The target is a bacterial N-acetyltransferase domain-containing protein.

Target sequence: MWRVASRAEDKLIEQMSLELFREDPGIAPVPAENIRRTLAKLRAEPLRGRAVVLELMGKVEGYAFLTSFWSNELGGEVCFIDEIFVMNSSRGQGHGRTLVQTLLTPNNLWPERPVAIELEVTPANIRARELYLELGFTPVKNAHMRIRF

Starting minibinder: MSEKDLKKLKEFEKLVKKNLKEVIKEAEENPNEDLEEDEKELLAAFVETLRELLIIIYRKGDLYEVDVNDEDKPYKVKKENLEKLVLKIVEQ

Folding the sequences together gives this model.
């Protein structure tokens, strides 16, 4: 079951996040201090989002970052699933589906029901994309663009 | 500490003992060949909320490393001593 992470789990989330980026590297390496800064920021400003962990009776099997942004077009808050990681031994057991299904109903992970849930999936990850289509997601129309400072 | 709290701690100890045997078995039977010998493999993590105990278990080469509560110095033990070490940590 997914729950909001406690401060005691910060080091574990850092290690899982480093593992996620090793498995799915981006353009540049993600330093551990980015992850620490993220965790500190979310704790200080809970309206920005939260870290959640997958726990099975005292064993932690994964984490996710959930972040918030406001959409004028949709008229409300959007919950964005920014990162999701499940340990190898627990993959293929539907935990990603369970996170999404939890967020679709009243839950303790997100204080008020958002008007939408959003996520990104790489084009090559056909299985994840098919899962999200089955759950009711639809592709967004516009491309995402970034400039780094 | 209440009788309810002691029961929860005992249940956590049983969970750790059961899961740790499977973790060791999986790590020995399916080593991650993509890792260099100086890299470590995250195997499991256990959390106990009453004492705020976090135990992270890695494999590195022929040793297992046990990191407790953000400590800078993990324990380093051979396979045959891992269960004894972890259960000792849990019982304190």
């Amino acid at each position: 079951m997914w729950r909001v992470a406690s401060r005691a789990e910060d080091k574990l989330i850092e290690q899982m996040s480093l593992e996620l980026f090793r498995e799915d590297p981006g353009i540049a390496p993600v330093p551990a201090e980015n992850i620490r800064r993220t965790l500190a920021k979310l704790r200080a400003e809970p309206l920005r989002g939260r870290a959640v962990v997958l726990e099975l009776m005292g064993k932690v099997e994964g984490y996710a970052f959930l972040t918030s942004f406001w959409s004028n077009e949709l008229g409300g808050e959007v919950c964005f699933i920014d990162e999701i990681f499940v340990m190898n031994s627990s993959r293929g057991q539907g935990h990603g589906r369970t996170l999404v299904q939890t967020l679709l109903t009243p839950n303790n992970l997100w204080p008020e029901r958002p008007v939408a849930i959003e996520l990104e999936v790489t084009p090559a990850n056909i299985r994840a994309r098919e899962l999200y289509l089955e759950l009711g997601f639809t592709p967004v129309k516009n491309a995402h663009m970034r400039i780094r400072f | 500490m209440s009788e309810k709290d002691l029961k929860k701690l005992k249940e956590f100890e049983k969970l750790v003992k059961k899961n740790l045997k499977e973790v060791i078995k999986e790590a020995e039977e399916n080593p991650n060949e993509d890792l260099e010998e100086d890299e470590k493999e995250l195997l499991a993590a256990f959390v106990e909320t009453l004492r705020e105990l976090l135990i992270i278990i890695y494999r590195k080469g022929d040793l297992y490393e046990v990191d407790v509560n953000d400590e800078d110095k993990p324990y380093k033990v051979k396979k045959e001593n891992l269960e004894k070490l972890v259960l000792k940590i849990v019982e304190q």

All the structures and binding effects that follow came from computation rather than measurement.

## Variant 1: V47E

V47E was predicted to diminish binding sharply. In the starting design, our first reference, Val47 sat in the binder's first strand, nestled against the target's Glu9, Glu55, Gly58 and Val60, with a backbone hydrogen bond to Gly58. The variant could not be placed reliably on the target. A likely reason is that glutamate brought negative charge into a snug site already flanked by acids.

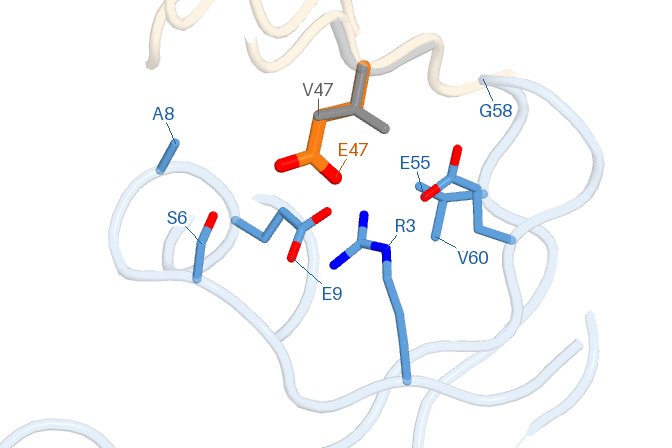
V47E laid onto the reference pose near the target's Glu9, Glu55, Gly58 and Val60, with the old side chain gray, the new one orange and target residues blue. In every panel, a dashed line is a polar contact in that particular model; the description keeps to bonds found in a majority of the models.

## Variant 2: F12H + I56T + D70S

Together, F12H + I56T + D70S greatly diminished predicted binding. The binder's Phe12, in the first helix, had rested on the target's Gly58, Ile56 in the second strand on Leu12, and the loop residue Asp70 on Lys11. No dependable pose remained. Lost hydrophobic surface and lost charge could both have mattered, and we could not separate them.

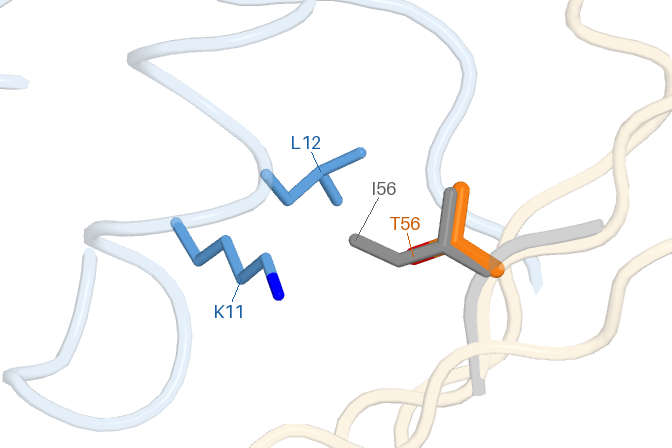
I56T superimposed on the reference pose, beside the target's Lys11 and Leu12.

## Variant 3: L43K

Predicted binding was diminished by L43K. The binder's Leu43, in the first strand, had only grazed the target's Met87, yet with lysine there the docking became uncertain. So light a contact hardly explained the result; perhaps the leucine helped support the strand itself.

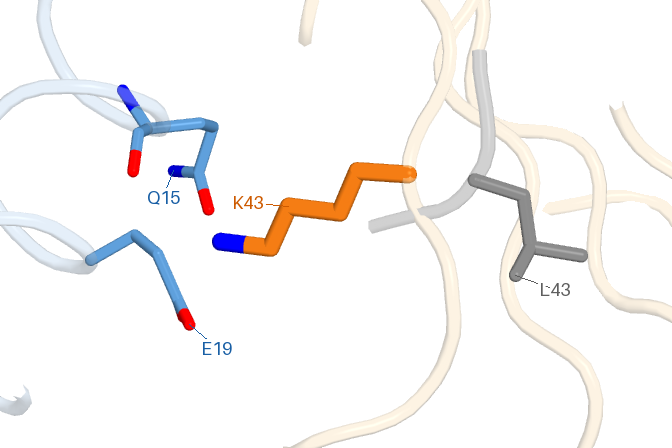
L43K placed on the reference pose, with the target's Gln15 and Glu19.

## Variant 4: D67T + D70L

For D67T + D70L, the prediction was a steep drop in binding. Asp67, in the binder's third strand, had formed a salt bridge with the target's Lys11, and Asp70 had lain against the same lysine. With both acids gone, there was no convincing pose, suggesting that this positive charge needed a negative partner.

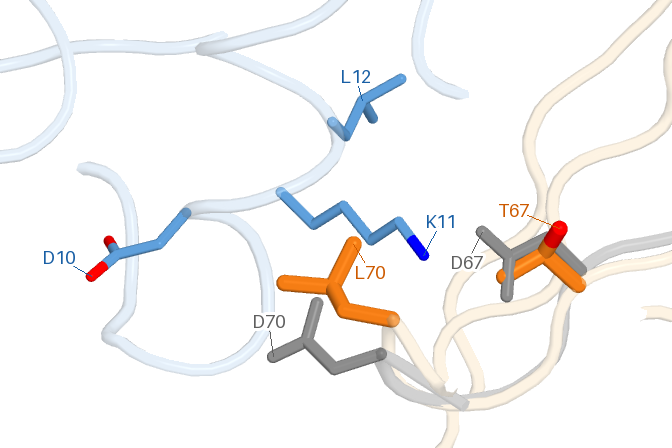
D67T + D70L overlaid on the reference pose, near the target's Asp10, Lys11 and Leu12.

## Variant 5: L15F + N19A

L15F + N19A was predicted to boost binding, and it became the reference. In the binder's first helix, Leu15 had touched the target's Met57, and Asn19 its Lys59. Now Phe15 reached both, while Ala19 only brushed Lys59. A broad ring plausibly suits the methionine and the lysine's hydrocarbon stem, although the gain belonged to the pair of mutations.

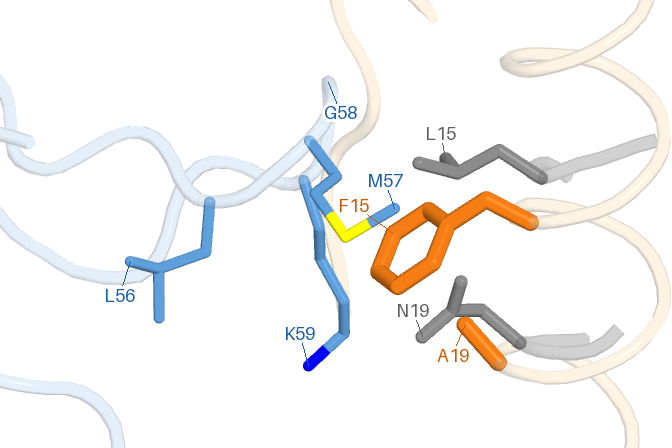
L15F + N19A beside the target's Leu56, Met57, Gly58 and Lys59.

## Variant 6: E26Q + L42I + L54M

With E26Q + L42I + L54M, predicted binding stayed about level, so we kept the reference. The binder's helical residue 26 loosened its contact with the target's Ser89. In the first strand, Ile42 kept leucine's contacts with the target's Gln15, Met16 and Met87 and added a backbone hydrogen bond to Glu19. In the second strand, residue 54 shifted from the target's Leu12 to Lys11. The binder's Glu41 also came near the like-charged target Glu19, so small gains and losses may have cancelled.

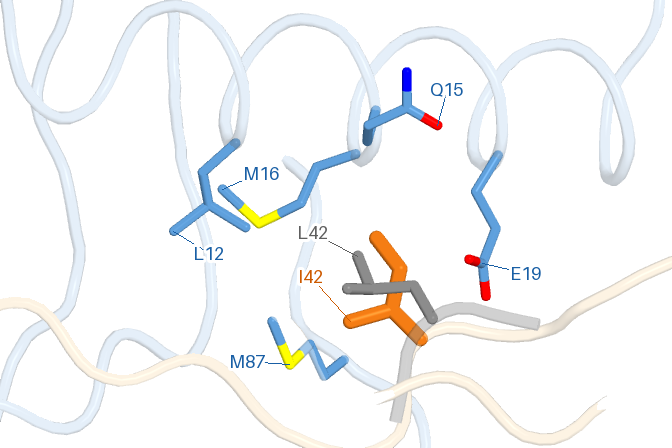
L42I among the target's Leu12, Gln15, Met16, Glu19 and Met87.

## Variant 7: F12Y

F12Y made no appreciable difference to predicted binding and was not adopted. The binder's Tyr12 lay on the target's Gly58 just as phenylalanine had. Glycine leaves its backbone exposed, and apparently either flat ring could cover it, with the hydroxyl adding no new contact.

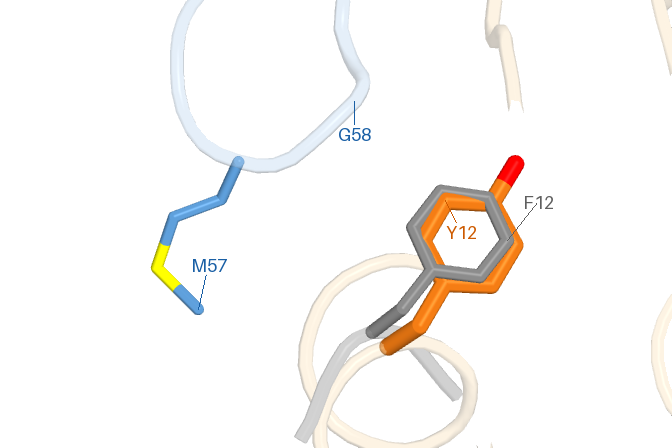
F12Y next to the target's Met57 and Gly58.

## Variant 8: L42Y + D70P

L42Y + D70P diminished predicted binding severely. In the reference, the binder's Leu42 fitted against the target's Gln15, Met16 and Met87, and Asp70 formed a salt bridge with Lys11. The variant had no trustworthy pose. Tyrosine may have been too bulky where isoleucine had fitted, while proline removed a charge and restricted the loop.

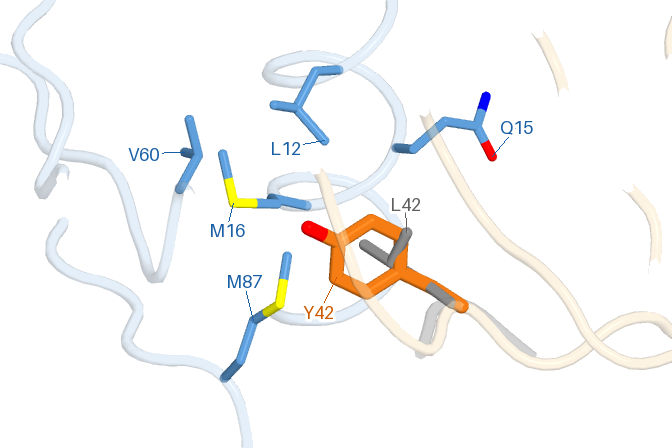
L42Y laid onto the reference pose, among the target's Leu12, Gln15, Met16, Val60 and Met87.

## Variant 9: E26D + I56P

Binding was predicted to be much diminished by E26D + I56P. The binder's Glu26 had touched the target's Ser89, and Ile56 had leaned on Lys11 and Leu12. The modelled placement was no longer reliable. Proline was the natural suspect, since it lacks the backbone NH used in strand pairing, but it was not tested alone.

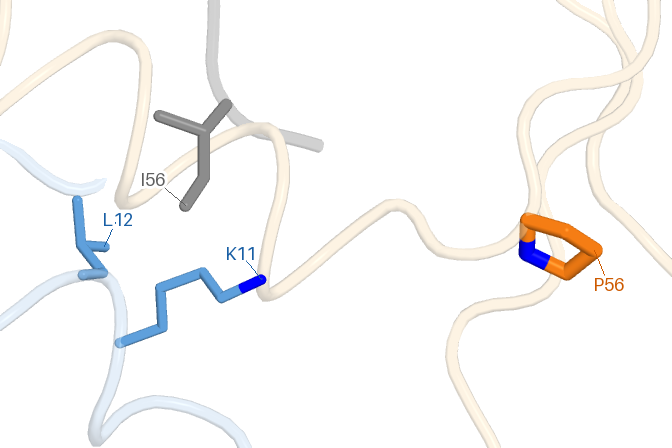
I56P set on the reference pose, by the target's Lys11 and Leu12.

## Variant 10: A45D + V47T

A large loss in predicted binding followed A45D + V47T. The binder's Ala45 and Val47 had made backbone hydrogen bonds to the target's Val60 and Gly58, pairing with the edge of its strand, while their side chains met Leu12 and Val60, respectively. No secure pose emerged. Polar groups were probably costly to bury against those hydrophobic residues.

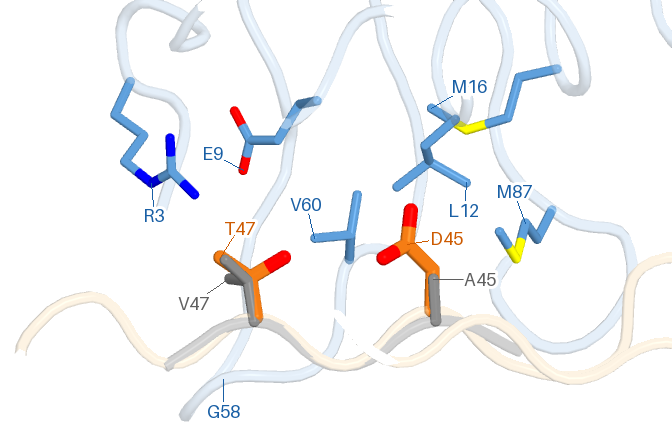
A45D + V47T superimposed on the reference pose, near the target's Glu9, Leu12, Gly58 and Val60.

## Variant 11: A19N + E26D

A19N + E26D was predicted to diminish binding. The restored Asn19 in the binder's helix merely skimmed the target's Lys59, as alanine had, and the shorter Asp26 lost steady contact with Ser89. That loss may have contributed, as may giving up alanine, which favors helices more than asparagine does.

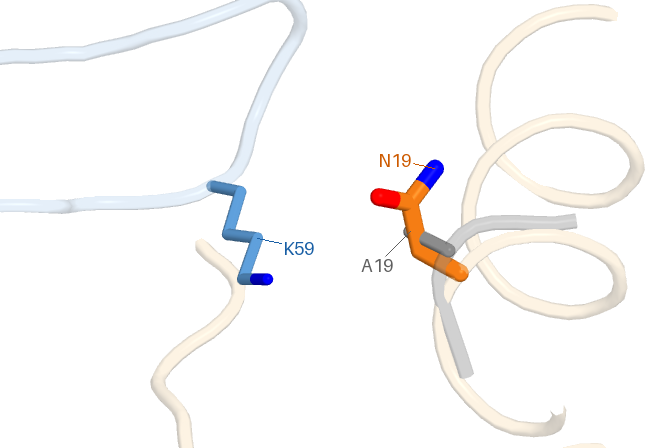
A19N alongside the target's Lys59.

## Variant 12: E13A + K18E + T49H

The combination E13A + K18E + T49H boosted predicted binding and became the new reference. The binder's helical positions 13 and 18 had no lasting target contact before or after. Thr49, in the loop after the first strand, had none either, but His49 lay against the target's Glu55 and hydrogen-bonded to it. A donor facing an acid was the most visible explanation, though the helix mutations could also have helped.

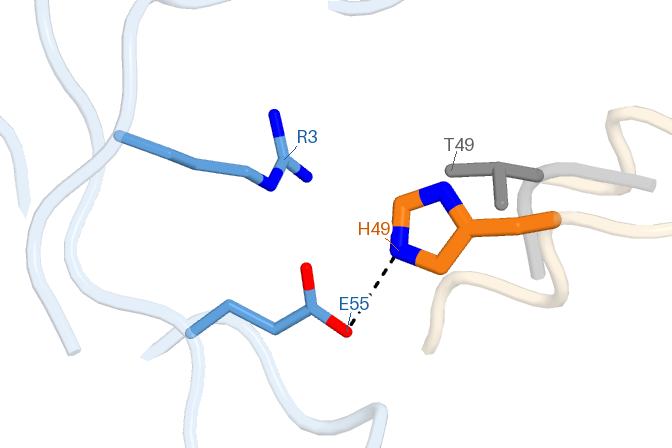
T49H with the target's Arg3 and Glu55.

## Variant 13: D67G + D70M

D67G + D70M was predicted to diminish binding drastically. By now the binder's Asp67 and Asp70 both touched the target's Lys11 and formed salt bridges with it. Their replacements left the pose unresolved. As in variant 4, neutralizing both was costly, which pointed toward charge pairing, though glycine may also have loosened the strand.

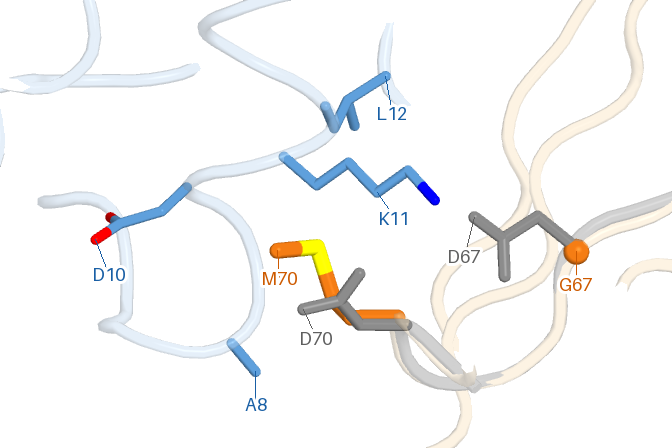
D67G + D70M overlaid on the reference pose, near the target's Ala8, Asp10, Lys11 and Leu12.

## Variant 14: L42Q + A45K

Predicted binding fell heavily with L42Q + A45K. The binder's Leu42 had contacted the target's Leu12, Gln15, Met16 and Met87, while Ala45 sat against Leu12 and paired with the backbone of Val60. The variant found no well-defined position. This largely hydrophobic patch seemed a poor home for an amide or a long, charged side chain.

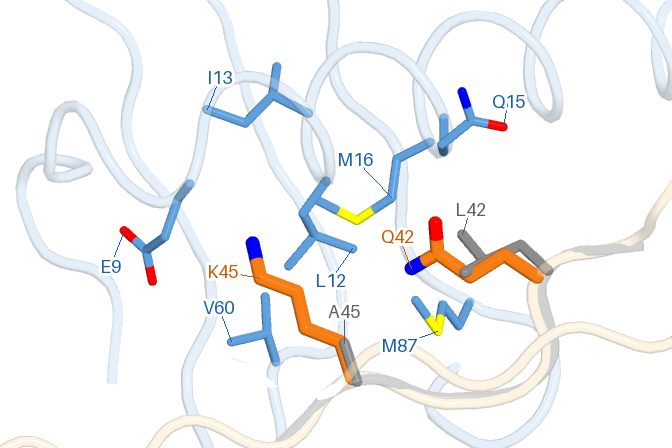
L42Q + A45K placed on the reference pose, among the target's Leu12, Gln15, Met16, Val60 and Met87.

## Variant 15: F15P

On its own, F15P diminished predicted binding. The binder's Phe15 had covered the target's Met57 and Lys59, whereas proline only just reached Met57. The smaller surface probably mattered, and proline may also have distorted the helix.

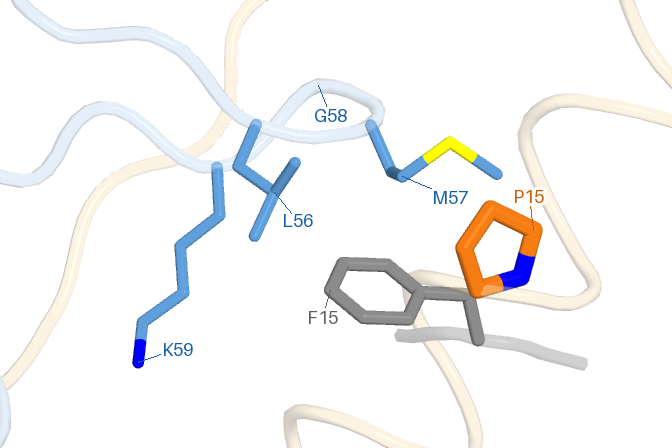
F15P beside the target's Leu56, Met57, Gly58 and Lys59.

## Variant 16: E48N

E48N was predicted to boost binding, and we adopted it. Neither Glu48 nor Asn48, in the binder's first strand, made a persistent target contact. The one new feature was the binder's Lys40 approaching the target's Lys11, a like-charge pairing that would ordinarily be unfavorable. The contacts therefore did not explain this gain.

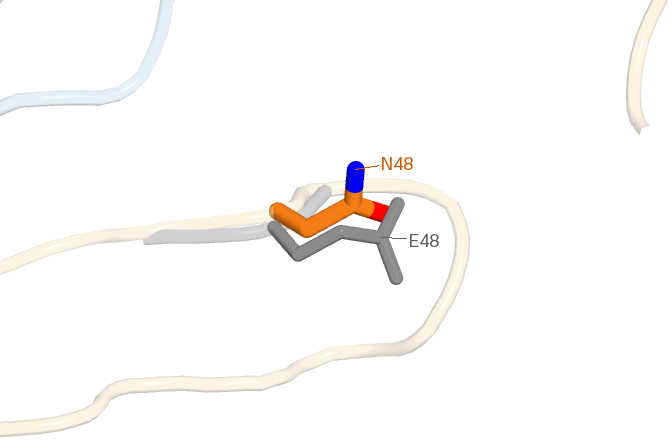
E48N, with no target residue close enough to be drawn.

## What the predictions favored

The best design was variant 16, carrying E13A + L15F + K18E + N19A + E48N + T49H. It had a confidently modelled interface and was predicted to bind far better than the starting design.

Final sequence: MSEKDLKKLKEFAKFVKEALKEVIKEAEENPNEDLEEDEKELLAAFVNHLRELLIIIYRKGDLYEVDVNDEDKPYKVKKENLEKLVLKIVEQ

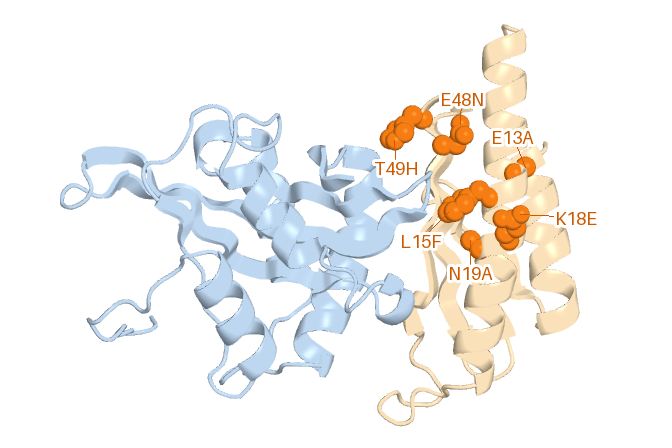
The whole final complex, with the target pale blue, the binder pale orange and side chains that differ from the start as orange spheres.

So what did this target want? The predictions favored a binder strand paired with the backbone of the target's Gly58 and Val60, carrying a small nonpolar residue at position 45 and valine at 47. They favored aliphatic side chains at binder positions 42 and 56, against the patch around the target's Leu12, Met16 and Met87, along with the original leucine at 43.

From the binder's helix, they favored phenylalanine or tyrosine at 12 over the target's Gly58, and phenylalanine at 15 across Met57 and Lys59, accompanied by alanine at 19. The preferred polar contacts were acids at binder positions 67 and 70 facing the target's Lys11, and histidine at 49 facing Glu55. Asparagine at 48 helped for reasons that remained unclear.

The predictions argued against charge at binder positions 43 and 47, proline at 15, and removing both acidic partners of the target's Lys11. On the less direct evidence of combined mutations, they also disfavored polar or bulky residues at 42 and 45, and threonine or proline at 56.